The starting design was a 114-residue nanobody (VHH) with no well-defined way of sitting on its target, a HAD-IIIC family phosphatase from Paenibacillus, or possibly one domain of it. All the structures and effects described here were computed, and none was confirmed by experiment.

Target sequence: MEKLKDIKCIVWDLDHTIWDGVLLESADVQLKPGLKEVIEKLDQRGILHSVASKNDAELAWAKLNELGIAEYFLYPEIHWDTKSVSVQRIQQNINIGMDAICPGEQGVYC

Starting nanobody: QVQLQESGGGLVQAGGSLRLSCAASGSVTSRNVMGWYRQAPGKQREFVAISYDERTSYAGSVKGRFTISRDNAKNTVYLQMNSLEPEDTAVYYCNVFKNYQQYWGQGTQVTVSA

Predicted complex (target, then binder):
């Protein structure tokens, strides 16, 4: 069974995933090359995007807006709780089974 | 800020139908998620349906019986509930995801008698 055909949502981390570096250490983090195009192509295929990140919510959201990608992320979980709690909340808000959620830590591996 | 006003709840016999409406203050676009959740007494609030970018998603327990629709020109989302069962008894809440936040309505009671 190829589980990747059933993926409906990618849940992204931010530091070292969406951008190079750690936002709270340096505000001038940059998108990883090609990442915006990946997010856009996956959106066109009907795959949803969300965020689960231990980070400062206000600063992280402002950076996502600055980078022009914030609008793709539904029900983001940016706070200091565990990522497992964050992913569970995202699943509940979108009604997706855990096997339909892919961690986006490595970009297009799903 | 988004304010939400639900209507259409009530008492209905099993097998009956109700249509819920929720009007949002301010403009909504197809990129803003609009949806319905419900909470029965003593239970956690649970997902019912969402509408996003011309897509819809339903809880398994309501699929085939409930239909979400929206009219973005009126900033309104609807929930058509058919073949109602006593287990559908709950307070139904409208939800909008906009500007990185969830906004909730006050809820409307739906009671389905056997």

Residues are numbered sequentially along each chain, without an antibody numbering scheme.

The first mutant was Phe97Asn/Gln102Ile, both in CDR3, where neither original residue had a contact that could be trusted. It was predicted to be a far better binder and became the current lead. The nanobody now settled into place, with Asn97 hydrogen-bonded to the backbone of target Tyr75 and both new side chains resting against that tyrosine. A polar anchor beside a hydrophobic contact plausibly suited this target loop, although the credit could not be divided between them.

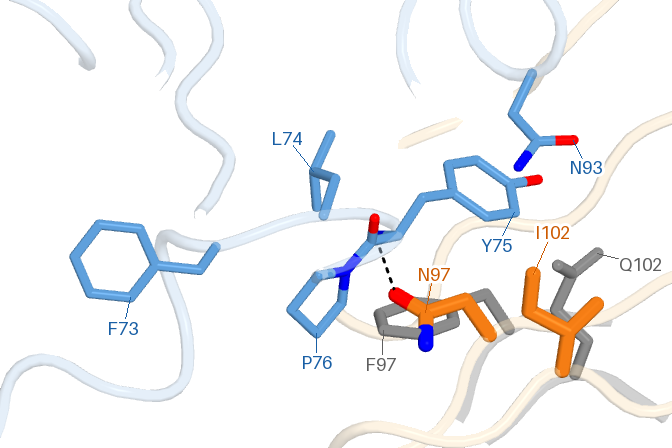
Phe97Asn/Gln102Ile near target Leu74, Tyr75 and Pro76, with old side chains in gray, new ones in orange and target residues in blue. Throughout, dashed lines are the polar contacts of just the one model drawn; the description keeps to bonds found in a majority of the models.

Asn97Asp altered the residue that held the backbone of target Tyr75. It likely made the nanobody a much looser binder than the current lead, and no reliable pose remained. Aspartate has nearly the shape of asparagine but is charged and cannot donate a side-chain hydrogen bond, so the amide itself probably mattered.

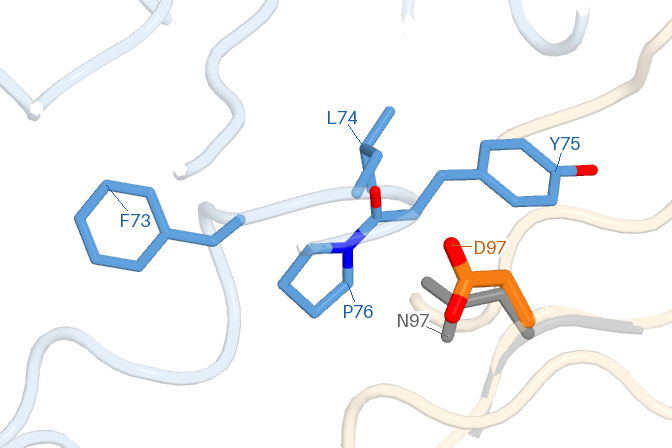
Asn97Asp overlaid on the lead's pose, beside target Phe73 through Pro76.

Tyr100Lys replaced a CDR3 ring that lay against Ala57, Glu58 and Trp61 on a target helix. Predicted binding worsened sharply, and the placement became uncertain. Lysine might have paired with the glutamate, but a flexible chain was presumably a poor substitute for a broad aromatic face.

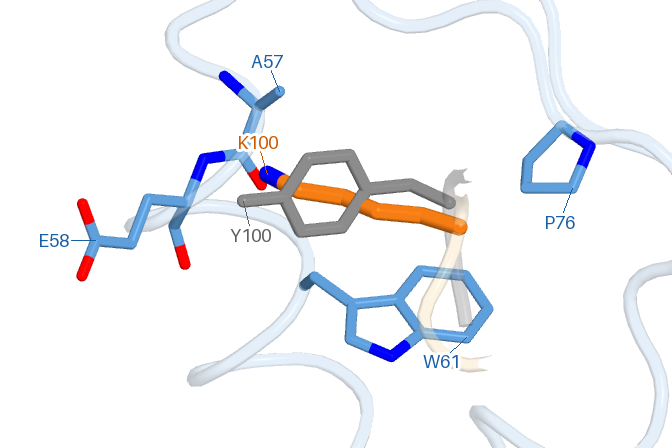
Tyr100Lys overlaid on the lead's pose, with target Ala57, Glu58 and Trp61.

Val33Ala/Arg55Leu/Ile102Arg touched all three CDRs. Val33 in CDR1 had contacted target Leu74 and Tyr75, Arg55 in CDR2 had formed a salt bridge and a backbone hydrogen bond with target Asp43 while leaning on Gly46, and Ile102 had met Tyr75. Once these changes were introduced, the nanobody became a weaker binder in the prediction. It docked differently, with Ala33 against target Trp80, Arg102 paired with target Asp56, and Leu55 lacking a steady partner. Disturbing two contacts with Tyr75 may have let it drift.

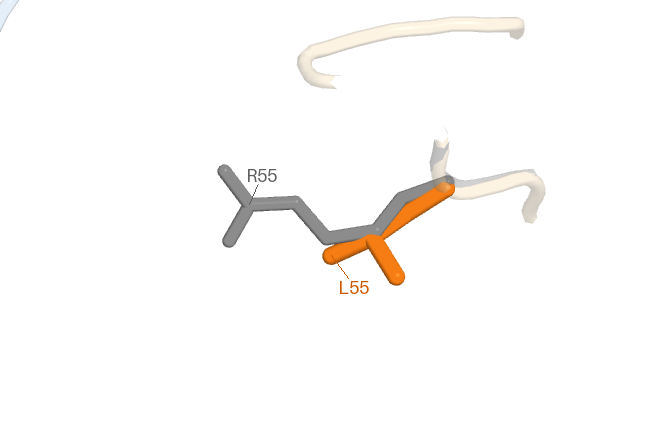
Arg55Leu with the old binder overlaid on the new pose, and no target residue near enough to draw.

Gly35Pro/Tyr58Phe changed a CDR1 residue that grazed target Tyr75 and a CDR2 residue that grazed target Asn95. The prediction was a much worse binder, without a settled pose. Such faint contacts explained little, though proline may have distorted the strand at the end of CDR1.

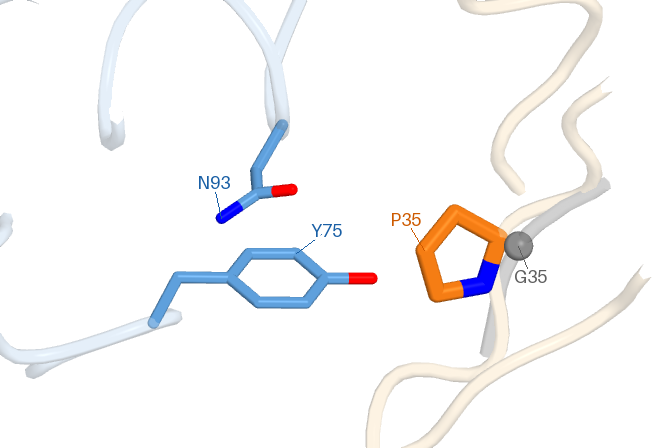
Gly35Pro overlaid on the lead's pose, near target Tyr75 and Asn93.

Tyr52Trp/Ser57Tyr/Ala59Gln enlarged three CDR2 residues. Tyr52 had rested on target Leu48 and Leu74, while Ser57 and Ala59 only brushed target Ile94 and Asn95, respectively. The combination likely gave a far looser binder than the current lead. It could not be placed reliably, perhaps because the added bulk crowded the interface.

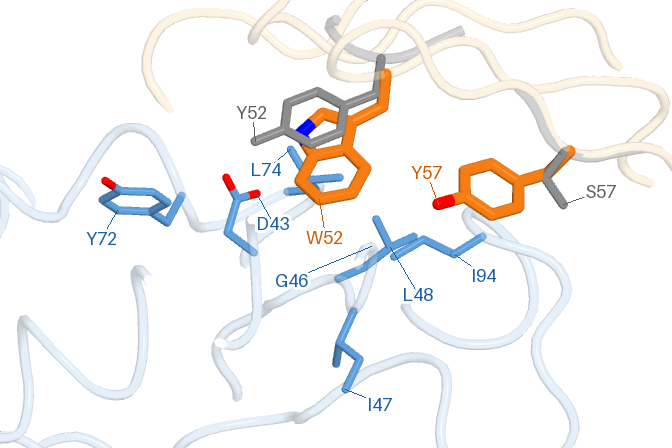
Tyr52Trp and Ser57Tyr overlaid on the lead's pose, with target Leu48, Leu74 and Ile94.

In Arg31Tyr/Met34Asp/Tyr100Phe, the two CDR1 residues had been marginal, Arg31 skimming target Asp43, Glu71, Tyr72 and Leu74, and Met34 skimming Tyr75. Tyr100 had covered the target helix around Trp61. Computed binding worsened greatly, leaving no clear arrangement. Position 34 usually points into a nanobody's core, where aspartate would be costly, so the result said little about phenylalanine at 100.

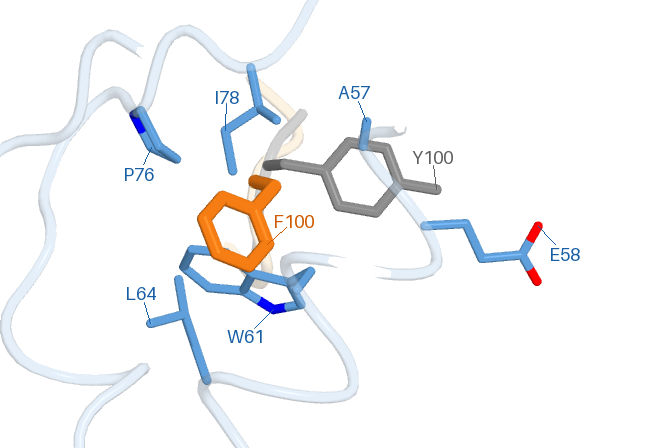
Tyr100Phe overlaid on the lead's pose, against target Ala57, Glu58 and Trp61.

Arg31Phe/Ile102Trp put aromatic rings in place of the arginine lying loosely near target Asp43 and the isoleucine touching target Tyr75. With both introduced, the nanobody was expected to be a much weaker binder, and its position was unresolved. Tryptophan may have been too large beside Tyr75, or the lost positive charge may have mattered near an acidic patch.

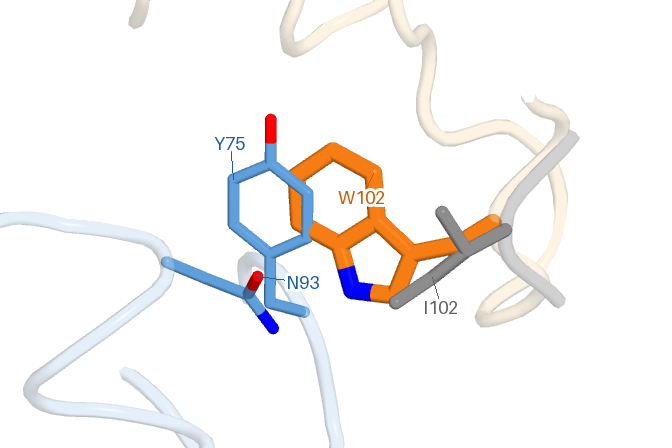
Ile102Trp overlaid on the lead's pose, beside target Tyr75 and Asn93.

Val33Ala was then made alone, trimming the side chain that met target Leu74 and Tyr75. It gave a far worse predicted binder with no dependable pose. In this background, the two methyl groups removed apparently supplied hydrophobic contact that the interface could not spare.

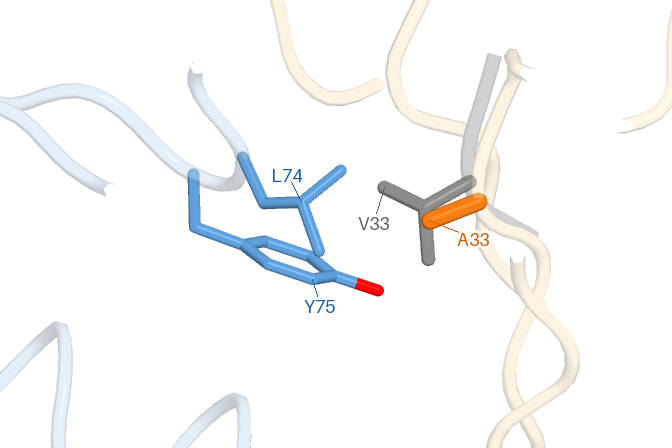
Val33Ala next to target Leu74 and Tyr75.

Tyr52Ser/Asn97Leu removed both the ring over target Leu48 and Leu74 and the amide bonded to the Tyr75 backbone. It likely made a much looser binder than the current lead, and no convincing complex emerged. Either loss might have sufficed, since serine covers little surface and a leucine side chain cannot hydrogen-bond.

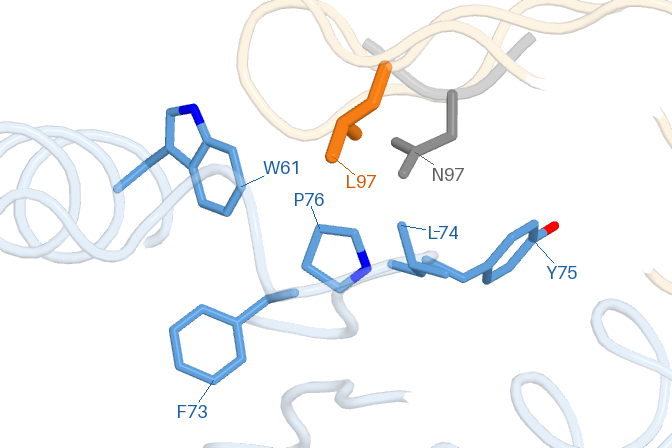
Asn97Leu with target Trp61 and Phe73 through Pro76.

Asn97Tyr offered a larger polar residue in place of the asparagine at the target Tyr75 backbone. Modelled binding worsened steeply, and the docking became indefinite. Tyrosine can donate a hydrogen bond, but its hydroxyl probably lay too far out to reproduce the short reach of asparagine.

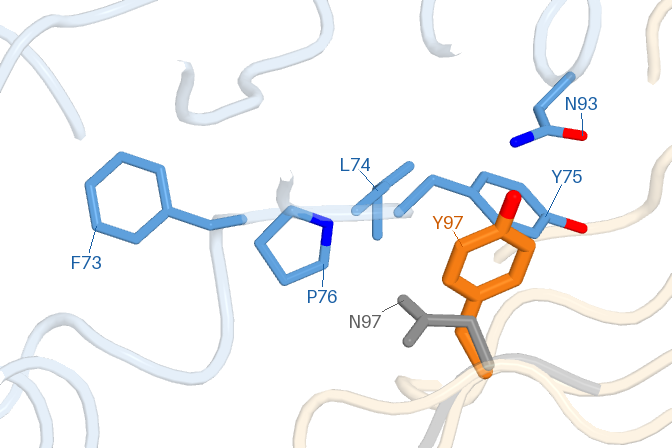
Asn97Tyr overlaid on the lead's pose, near target Leu74, Tyr75 and Pro76.

Val33Ala/Arg55Leu/Asn99Arg changed the valine on target Leu74 and Tyr75, the arginine paired with target Asp43, and a CDR3 asparagine lying against target Trp61. Once these were introduced, the nanobody became a tighter predicted binder, and this mutant took over as the current lead. Ala33 kept contact with Tyr75, Leu55 lightly touched target Leu48, and Arg99 stayed on Trp61. Binder Arg31 took up the salt bridge to Asp43. Binder Ile50 moved from target Ile94 to Tyr75, while binder Tyr37 lost a hydrogen bond to Tyr75.

Arginine can lay its flat guanidinium group on a tryptophan, which may have helped, but Asn99Arg was never tested alone. Val33Ala had been damaging by itself, so its effect evidently depended on the accompanying changes.

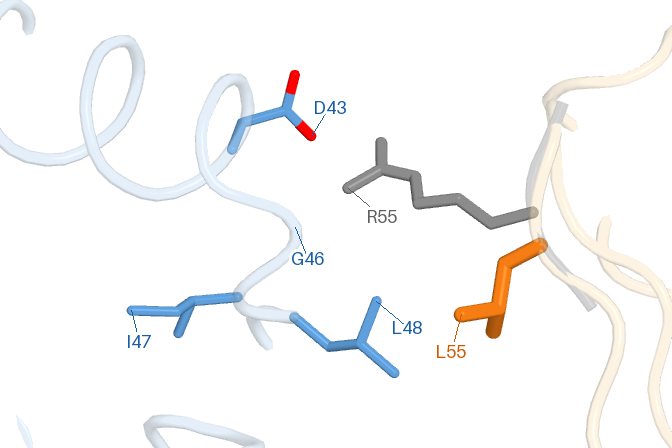
Arg55Leu near target Asp43, Gly46, Ile47 and Leu48.

On this new background, Asn97Trp replaced the asparagine that still gripped the target Tyr75 backbone. The result was a far worse predicted binder, with no trustworthy placement. Together with aspartate and tyrosine, it suggested that the site needed a small, neutral hydrogen-bonding group.

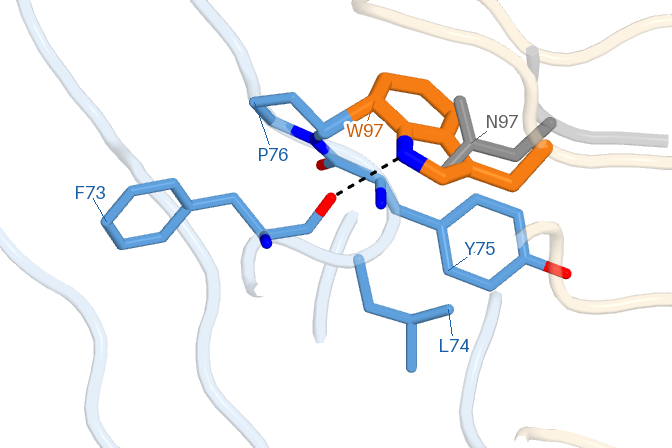
Asn97Trp beside target Phe73 through Pro76.

Tyr52Val/Asn95Met shortened the side chain on target Leu48 and Leu74 and replaced binder Asn95, a CDR3 residue that touched and hydrogen-bonded to target Tyr75. The pair likely made the nanobody far looser in its binding than the current lead. No firm pose survived, plausibly because hydrophobic cover and a polar link were lost together.

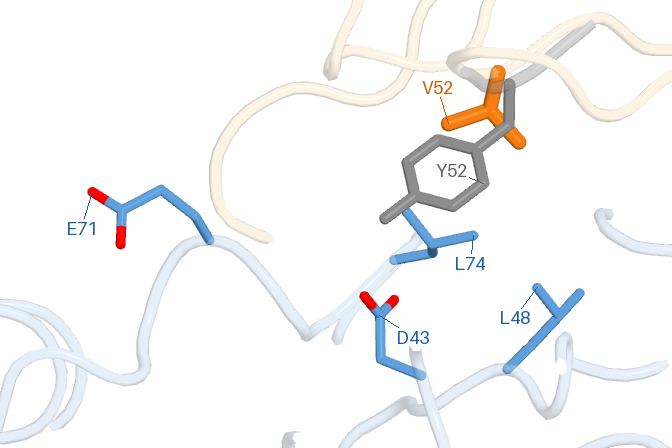
Tyr52Val overlaid on the lead's pose, with target Asp43, Leu48, Glu71 and Leu74.

Gly35Pro/Tyr52Pro/Tyr100Arg changed the glycine just within reach of target Tyr75, the ring on the two target leucines, and the ring on the Trp61 helix. Predicted binding worsened drastically, and the nanobody had no definite position. Two prolines could have strained the backbone while two aromatic contacts disappeared, so no single cause stood out.

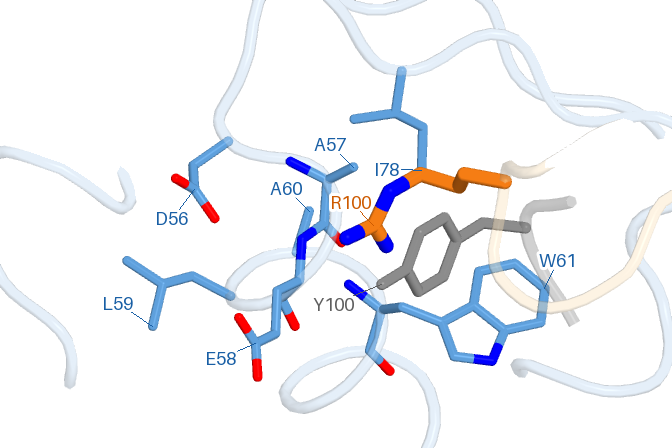
Tyr100Arg overlaid on the lead's pose, near target Ala57, Glu58 and Trp61.

Tyr52Arg/Tyr58Leu/Tyr100Met exchanged three tyrosines, which had respectively covered target Leu48 and Leu74, brushed target Asn95, and lain along the Trp61 helix. With these in place, the nanobody became a much weaker binder by prediction, and its pose was again in doubt. A charge probably suited the leucines poorly, and methionine lacked the flat face of the ring at 100.

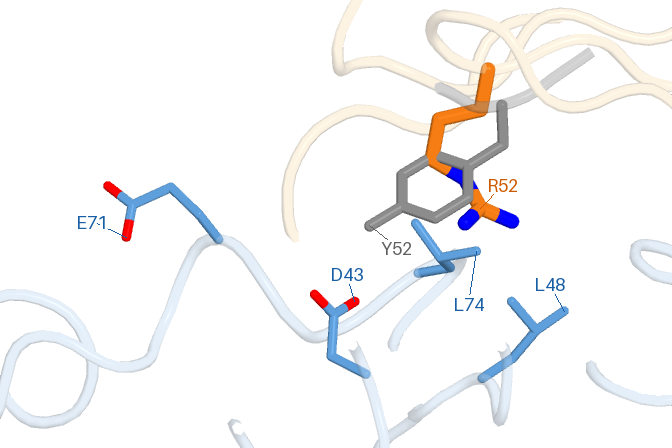
Tyr52Arg overlaid on the lead's pose, among target Asp43, Leu48, Glu71 and Leu74.

Tyr52Phe removed only the hydroxyl from the ring on target Leu48 and Leu74. It was predicted to be a better binder and became the current lead. Phe52 kept both leucine contacts, while binder Ala33 gained one with Leu74 and framework Phe47 gained one with target Asn93. The hydroxyl had shown no hydrogen bond to the target, so shedding it probably let the ring sit more comfortably on this nonpolar patch.

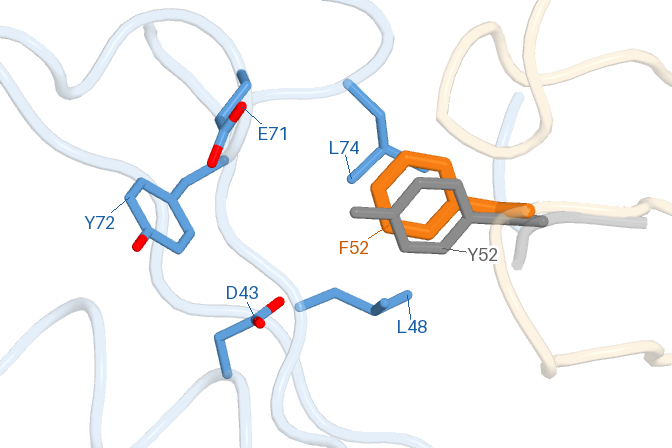
Tyr52Phe with target Leu48 and Leu74, along with Asp43, Glu71 and Tyr72.

Phe52Tyr/Leu55Gly/Ile102Asp restored that hydroxyl, removed a leucine that by now rested on target Ile7 and Leu48, and put a charge in place of the isoleucine on target Tyr75. It likely made a much looser binder than the current lead, with no credible pose. Tyrosine at 52 had been compatible with docking before, so the lost hydrophobic contacts at 55 and 102 were the likelier cause.

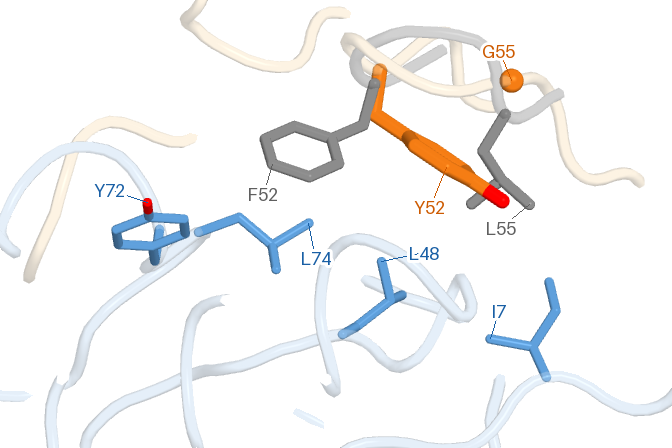
Phe52Tyr and Leu55Gly overlaid on the lead's pose, with target Ile7, Leu48, Tyr72 and Leu74.

The best design overall was the Tyr52Phe mutant, which carried Val33Ala/Tyr52Phe/Arg55Leu/Phe97Asn/Asn99Arg/Gln102Ile relative to the start. It was predicted to bind far better than the original nanobody, through a confidently modelled interface.

Final nanobody: QVQLQESGGGLVQAGGSLRLSCAASGSVTSRNAMGWYRQAPGKQREFVAISFDELTSYAGSVKGRFTISRDNAKNTVYLQMNSLEPEDTAVYYCNVNKRYQIYWGQGTQVTVSA

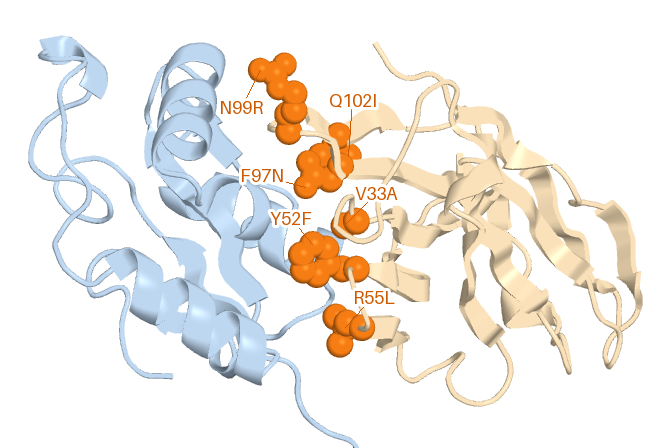
The whole final complex, with the target in pale blue, the binder in pale orange and side chains that differ from the start as orange spheres.

The predictions favored a binder built around the target's Tyr75 loop. Binder Asn95 and Asn97 supplied hydrogen bonds there, and Ala33, Ile50 and Ile102 supplied compact nonpolar contacts. Asparagine at 97 had the firmest support, since aspartate, tyrosine and tryptophan each undid the pose as single changes. Next door, the target's Leu48, Leu74 and Ile7 were best served by hydrophobic side chains, with phenylalanine at 52 on the two leucines and leucine at 55 reaching Leu48 and Ile7.

On the target helix, the models favored Tyr100 and Arg99, both lying against Trp61 and engaging Glu58, by a hydrogen bond and a salt bridge respectively. Binder Arg31 paired with target Asp43 and hydrogen-bonded to the Glu71 backbone. The framework contributed too, with Tyr37 bonded to the backbone of target Asn93, Phe47 across target Asn93 to Asn95, and Lys63 against target Leu4.

The predictions disfavored charge or bulk at 97, lysine at 100, and trimming position 33 without supporting changes. Charged or very large residues at 102, residues other than phenylalanine or tyrosine at 52, and proline at 35 also fared badly, though only in combination with other changes, so those cautions were less certain.